The target is a fungal heterokaryon incompatibility domain-containing protein: MRLLQHLPNGSFKLISFADDAVPPYAILSHTWIDGEEVMYNELVAGIRMDKAGYEKIGFCAERAALDVLEYFWVDTCCIDKSDGQELITAINSMFRWYQRANTCYVYLSDVSVPDNVVDAQAFR

The starting design is an 89-residue minibinder: RKIHITILDEDGEEYRYRLDDDDGLPDAEIHERAFNVLQEAALEVVQQTPDLEKKSRLFKQLKSVFKKIMTSEDVNIHFDLKTGTITVN

Computed backbone of the complex, before any changes:
């Protein structure tokens, strides 16, 4: 499972974890906006920070920090969707990734205003 | 909480799943059973196609459906395996 970490310099790092070594993390639930989501390769290259989806990543990082969670998951960045095997793995694993998360943040199309945090224990 | 799932297979046969809390099941178990049905059906579609765009659309639909299941009291899901289309009410 690949997770995002918010670095002290304000950038993000992608880190892969073995299934038995996954740290506590938050997961972002959001609706994609065509052409405005920051994708895996764009995040790795440090480009396209002008996209609206970059604000979603920042929102998730801010909420995770308030909950004392170092790691978080955003599907557009954490899955290389150009890789058919990663898509198959994500389809097989999506429920487990949501169930394992400490909390889930819901990002609606209304940018900038987070909804109520869903209790992570309800997902466990 | 009531989750109804209809799977329409490639031959036009319907398979219906009724998952609700009337049986005393906790929400976590109802969600797990619903996700397992949808995930298993999605794998059948994904394994039949090399098309990355179709796989990506199915992943996006599954994500939307999982969010709906987690946030709604009652949900009706229709999954057409021939088209790879999921509809949620």
């Amino acid at each position: 499972m690949r997770l995002l970490q918010h670095l002290p310099n304000g950038s993000f790092k992608l880190i892969s974890f073995a299934d038995d070594a996954v740290p506590p993390y938050a997961i972002l639930s959001h609706t994609w906006i065509d052409g405005e989501e920051v994708m895996y390769n764009e995040l790795v290259a440090g480009i396209r920070m002008d996209k609206a989806g970059y604000e979603k990543i920042g929102f998730c990082a801010e909420r995770a920090a308030l909950d004392v969670l170092e790691y978080f998951w955003v599907d557009t960045c954490c899955i290389d969707k150009s890789d058919g095997q990663e898509l198959i793995t994500a389809i097989n694993s999506m429920f487990r990734w949501y169930q394992r998360a400490n909390t889930c943040y819901v990002y609606l199309s209304d940018v900038s205003v987070p909804d109520n945090v869903v209790d992570a224990q309800a997902f466990r | 909480r009531k989750i109804h799932i209809t799977i329409l297979d490639e031959d036009g046969e319907e398979y219906r799943y009724r998952l609700d809390d009337d049986d005393g099941l906790p929400d976590a178990e109802i969600h797990e059973r619903a996700f397992n049905v949808l995930q298993e059906a999605a794998l059948e579609v994904v394994q039949q196609t090399p098309d990355l765009e179709k796989k990506s659309r199915l992943f996006k639909q599954l994500k939307s459906v999982f969010k709906k299941i987690m946030t709604s009291e009652d949900v009706n899901i229709h999954f057409d395996l021939k088209t790879g289309t999921i509809t949620v009410n």

The site centres on a target helix that exposes L87, I88, I91, M94 and F95, with loop residues H30, W32 and D75 alongside. The binder lays its first and second helices against this largely hydrophobic surface. No experiment stands behind what follows; structures and binding outcomes alike are predictions. Each mutant is made from, and compared with, the template, meaning the best design so far.

We begin with K55L in the binder's second helix, where the lysine only grazes target G84, L87, I88 and I91. With K55L applied, predicted binding is greatly enhanced, and this mutant becomes the template. The leucine settles against those same residues, probably because a branched hydrocarbon suits this greasy patch better than a flexible chain whose charge is costly to bury.

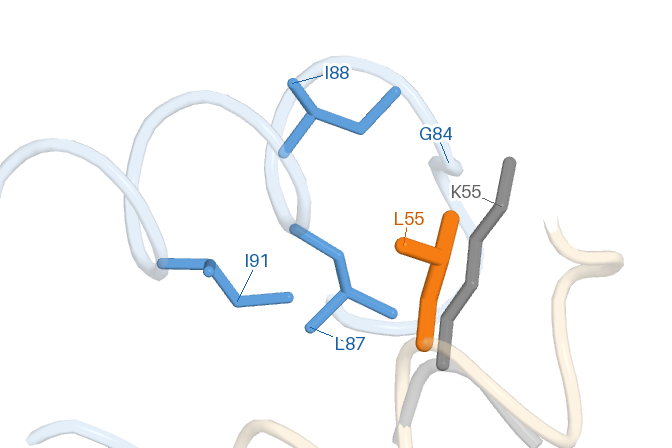
K55L, with the old side chain gray, the new one orange, and target G84, L87, I88 and I91 blue. Only one of the repeated predictions is pictured each time, with dashes for its possible hydrogen bonds; a bond that most other predictions lack is treated as absent in the text.

Next come L43V, L52G and K60M together, replacing residues that rest on target N92, S82 and W32, respectively. After these substitutions, the binder is expected to bind far more loosely. It cannot be placed reliably, so there are no new contacts to read. Glycine may destabilize the second helix, but its effect is not isolated.

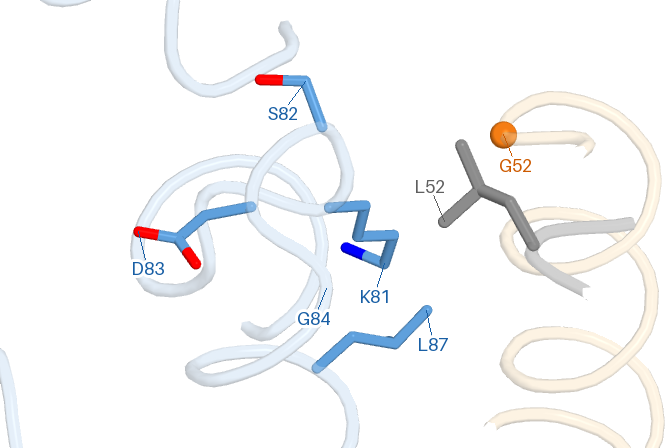
L52G beside target K81, S82, D83, G84 and L87.

E32N and K67H alter a first-helix glutamate that brushes target Q99 and a second-helix lysine that hydrogen-bonds to target T31 and touches V106. For this mutant, predicted affinity rises, and both substitutions are carried forward. Binder N32 lies against target F95, while H67 hydrogen-bonds to target S29, T31 and the H30 backbone. A compact ring that can donate and accept hydrogen bonds plausibly suits this polar edge, though either substitution could be responsible.

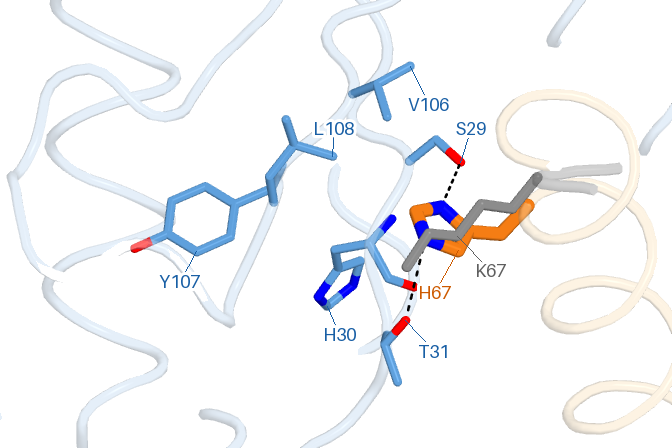
K67H among target S29, H30, T31 and V106.

K63R changes a second-helix lysine that forms a salt bridge with target D75, hydrogen-bonds to the H30 backbone and runs along W32 and M94. With K63R applied, modelled binding is maintained, and the template stays. Arginine reproduces these interactions and adds some packing against target D75, apparently too little to matter.

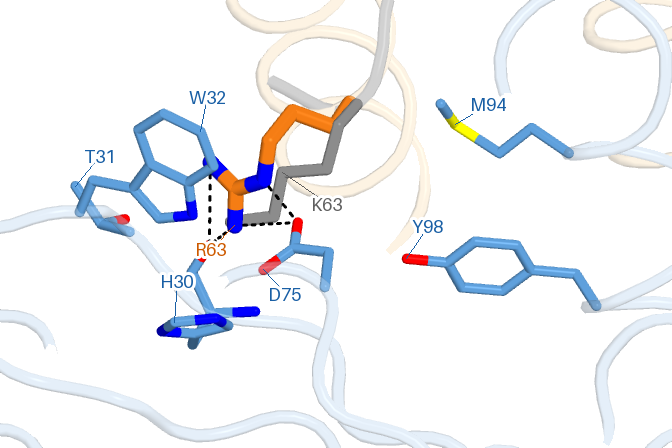
K63R with target H30, W32, D75 and M94.

K63R is now paired with F66L, replacing both the lysine at target D75 and a phenylalanine, one turn along, that contacts target M94, F95 and Y98. After both, the binder is predicted to bind as before, and neither is kept. Arginine preserves the salt bridge, and leucine loses target M94 but still reaches F95 and Y98, suggesting that position 66 need not be aromatic.

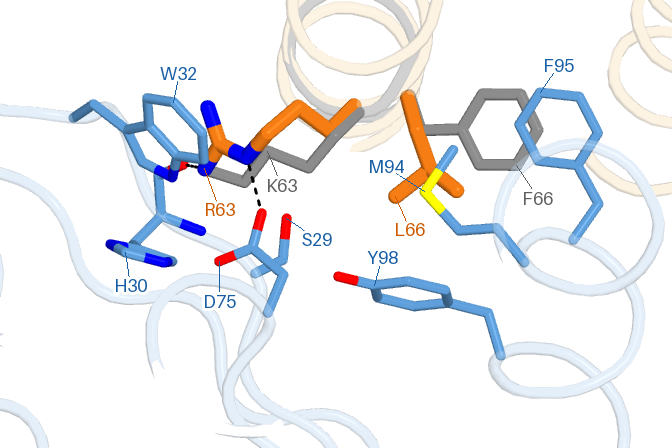
K63R and F66L with target W32, D75, M94, F95 and Y98.

A28I, L62A and K63E replace a first-helix alanine against target A122 and R124, a second-helix leucine on target M94, and the lysine paired with target D75. Here computed affinity falls sharply, and no dependable arrangement of the complex emerges. Glutamate could repel target D75, and alanine could leave a gap over M94, but the substitutions cannot be disentangled.

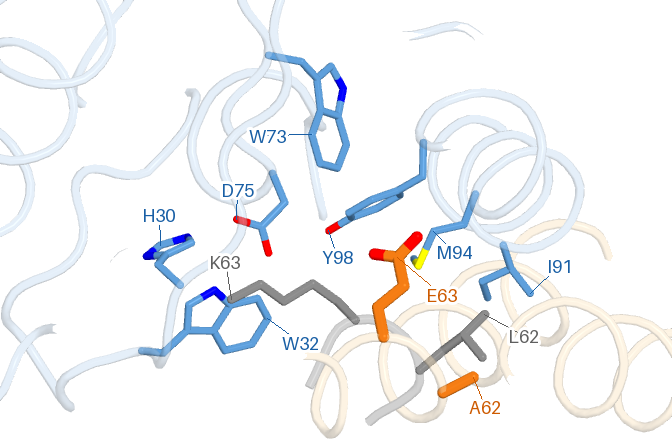
K63E and L62A, laid onto the earlier design's pose, near target W32, D75, I91 and M94.

L55V shortens the leucine that covers target G84, L87 and I88. With L55V applied, predicted binding is greatly reduced. Valine holds only target L87, and binder L52 loses its contact with target S82. Hydrophobicity alone seems insufficient here: the patch probably needs leucine's reach, and β-branched valine is also less comfortable in a helix.

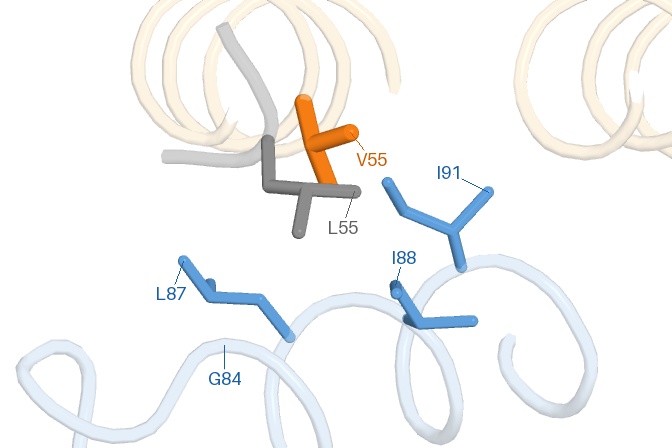
L55V facing target G84, L87, I88 and I91.

A28V, L55V and H67Y combine that shortening with changes to the alanine at target A122 and R124 and the histidine bonded to target S29, H30 and T31. After these, the binder is expected to bind much more loosely. V28 meets target F123 and R124, and V55 again keeps only target L87. Y67 trades the histidine's hydrogen bonds for bonding to the target Y107 backbone. L55V could account for the drop by itself, so its companions are hard to judge.

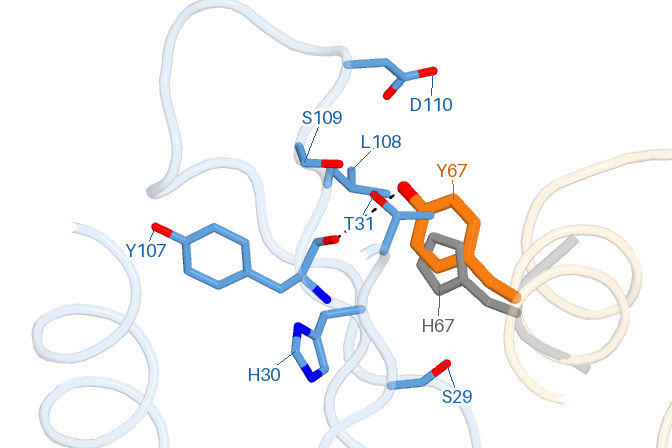
H67Y near target S29, H30, T31 and Y107.

L55V with K63R alters the leucine over target G84, L87 and I88 and the lysine at target D75. For this pair, predicted affinity falls relative to the template. Valine now touches target I88 as well as L87, and arginine adds hydrogen bonding to target H30. Either difference might explain why the loss is milder than with L55V alone.

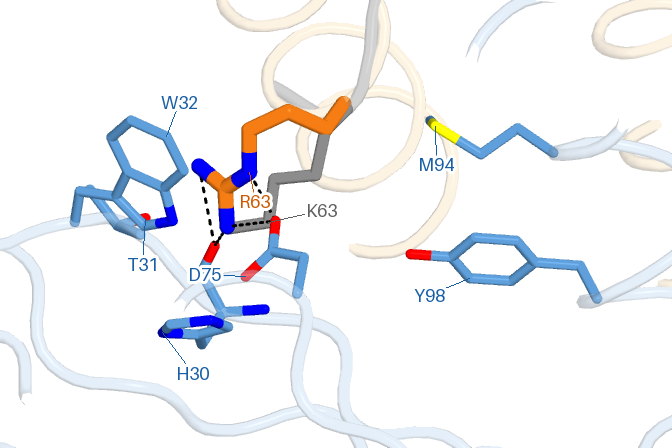
K63R beside target H30, T31, W32 and D75.

H31K, K63R and M70L come together. Binder H31, in the first helix, touches target A122; K63 pairs with target D75; and M70, in the second helix, spans target Y98, C104, A122 and F123. With these applied, modelled binding is enhanced, and all three enter the template. K31 reaches target A122 and F123, R63 keeps the salt bridge, and L70 confines itself to target Y98, which binder F35 now also meets. Since K63R alone is neutral, the gain probably involves repacking around 31 and 70.

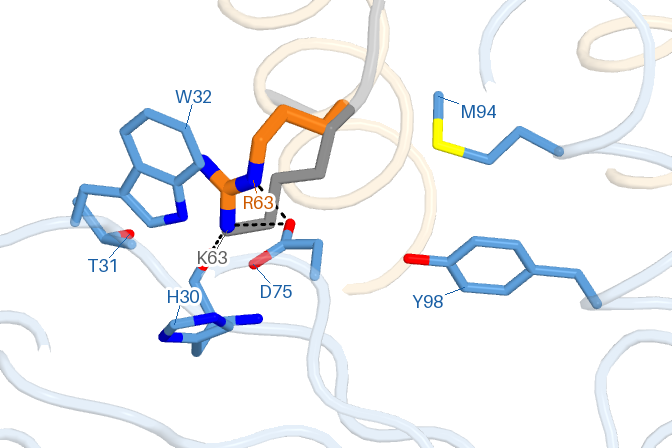
K63R amid target H30, W32, D75, M94 and Y98.

L8E puts a charge in the binder's first strand, where the leucine makes no lasting contact with the target. After L8E, the binder is predicted to bind as before, and the template is unchanged. Glutamate also stays clear of the target, presumably why it makes little difference.

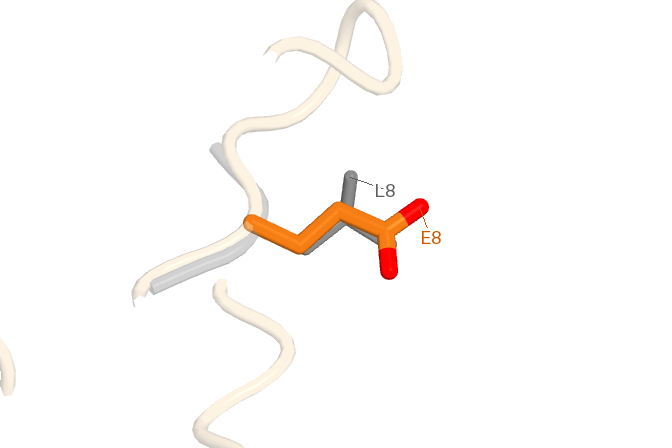
L8E, with no target residue near enough to draw.

R63W replaces the arginine that bridges to target D75, bonds to the H30 backbone and lies along W32 and M94. For this mutant, computed affinity falls. Tryptophan contacts target W73, M94 and Y98 and hydrogen-bonds to D75, but the salt bridge and backbone bond are gone. Binder N32 and F35 also lose target F123 and Y98, respectively, so the bulky ring may disturb nearby packing.

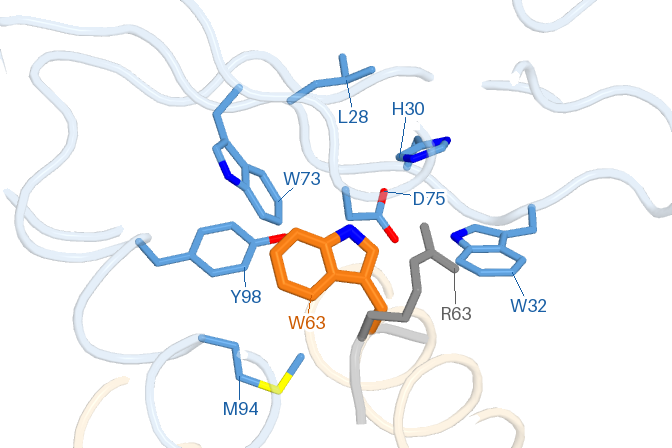
R63W with target H30, W73, D75, M94 and Y98.

R63P removes the same arginine, the partner of target H30, W32, D75 and M94. With R63P applied, predicted binding is maintained, though the template keeps arginine. Proline simply rests against target D75 and M94. This is surprising for a residue that usually strains helices, and the contacts do not explain it. It does suggest that the salt bridge is dispensable and that tryptophan's problem is more likely its size.

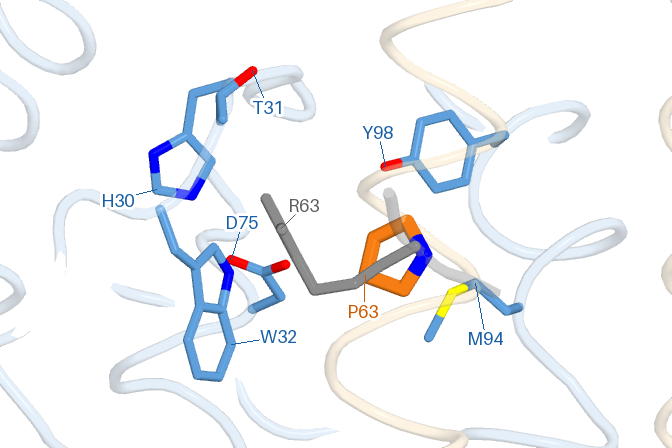
R63P near target H30, W32, D75 and M94.

Q39G, F59H and F66I involve both helices. Binder Q39 hydrogen-bonds to the target backbone at I91 and F95, F59 nestles among target residues including W32, I79, L87 and I91, and F66 covers target M94, F95 and Y98. After all three, the binder is expected to bind about as before, and none is kept. Glycine scarcely reaches target F95, isoleucine retains F95 and Y98, and binder R63 loses its salt bridge. Histidine fills nearly the same pocket and hydrogen-bonds to target D75, perhaps offsetting the losses.

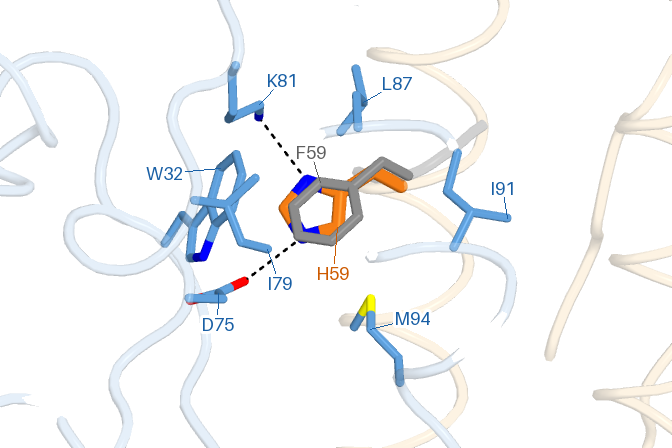
F59H surrounded by target W32, D75, I79, L87, I91 and M94.

F35H changes a first-helix ring that leans on target F95, Y98 and F123. For this mutant, predicted affinity stays level, and the template stands. Histidine loses target Y98 but keeps F95 and F123, so a smaller, more polar ring appears adequate in this aromatic cluster.

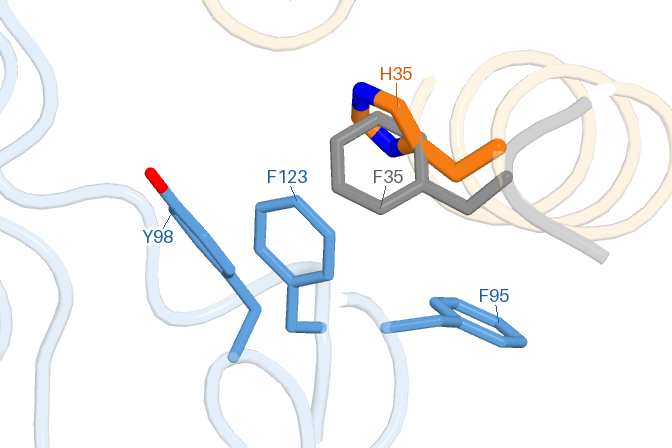
F35H against target F95, Y98 and F123.

K31Q, N32A and A42F all lie in the first helix. The lysine contacts target A122 and F123, the asparagine touches target F95 and F123 and hydrogen-bonds to Q99, and the alanine skims target I91. With these applied, modelled binding is reduced. Q31 hardly meets target F123, and A32 keeps only target F95. F42 gains target I91 while binder L58 loses it. Thinner contact at 31 and 32 is a plausible cause, as is crowding by the new ring.

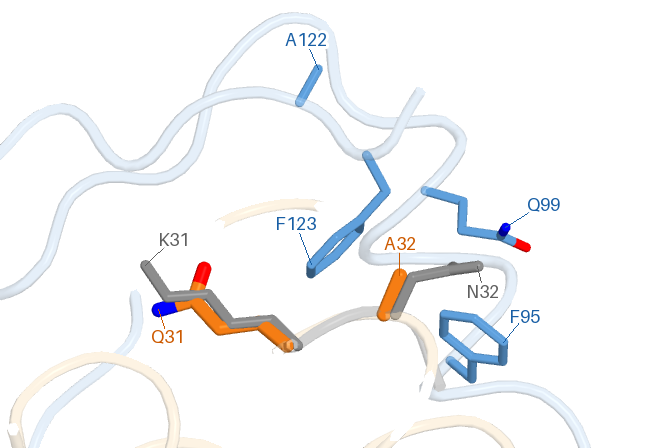
N32A and K31Q with target F95, Q99, A122 and F123.

V46L lengthens a first-helix valine sitting on target I88 and I91. After V46L, the binder is predicted to bind as before, so valine stays. Leucine additionally reaches target N92, but binder Q39 gives up that contact, which looks like an even exchange.

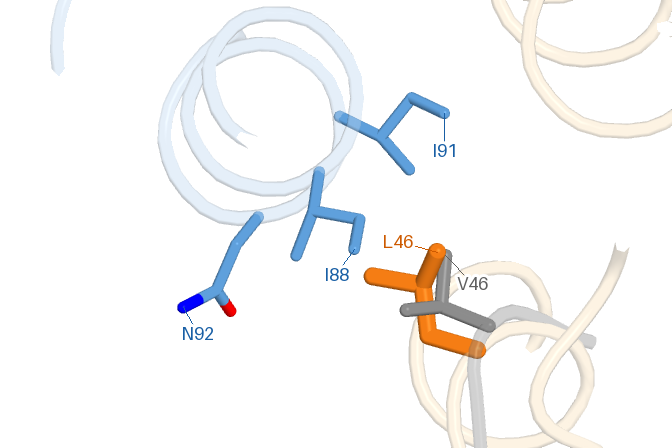
V46L beside target I88, I91 and N92.

F35E, Q39T and H67T replace the ring on target F95, Y98 and F123, the glutamine bonded to the target helix backbone, and the histidine bonded to target S29, H30 and T31. For this mutant, predicted affinity falls steeply, with no trustworthy placement of the binder. A carboxylate among aromatic rings is probably costly, and threonines may be too short to keep the hydrogen bonds, but no single cause is isolated.

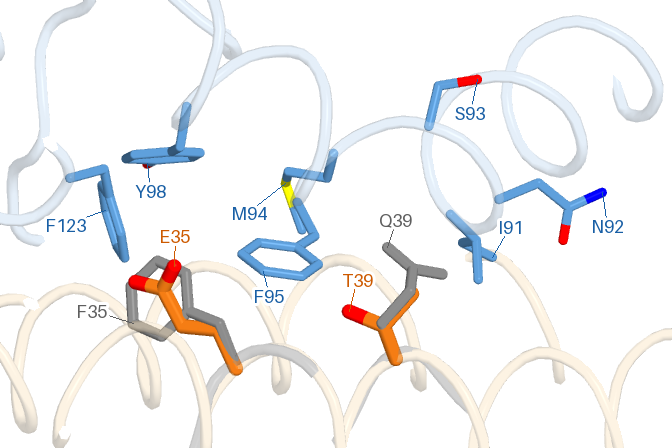
Q39T and F35E, laid onto the earlier design's pose, near target I91, N92, F95, Y98 and F123.

The best design carries H31K, E32N, K55L, K63R, K67H and M70L, and is predicted to bind far better than the start, with a confidently modelled interface: RKIHITILDEDGEEYRYRLDDDDGLPDAEIKNRAFNVLQEAALEVVQQTPDLEKLSRLFKQLRSVFHKILTSEDVNIHFDLKTGTITVN

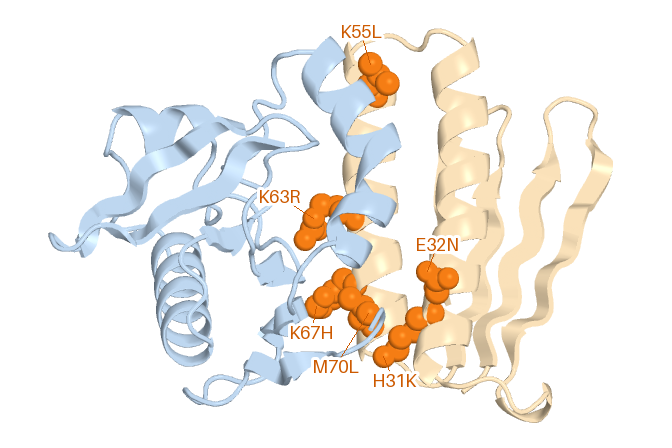
The final complex, with the target pale blue, the binder pale orange and the side chains that differ from the start as orange spheres.

The predictions favor two binder helices that cover the target's hydrophobic face, with polar groups at its margins. The clearest preference is for leucine at binder 55, over target G84, L87 and I88, where lysine and valine both fare much worse. A ring at 59 fills the pocket by target W32, and another at 35 meets target F95 and F123. Histidine is tolerated at both, although at 59 it is seen only alongside other substitutions. Hydrophobic side chains at 46, 62, 66 and 70 cover the target helix from I88 to Y98, with some latitude in size at 46 and 66.

At the margins, the favored set is histidine at binder 67 for target S29 to T31, asparagine at 32 for target F95 and Q99, and lysine at 31 for target A122 and F123, though none is tested alone. Arginine or lysine at 63 complements target D75, yet the salt bridge appears optional. The predictions argue against tryptophan at 63 and shortening at 55. Less certainly, because they come only in combinations, they also disfavor acids at 35 or 63, glycine at 52 and alanine at 62.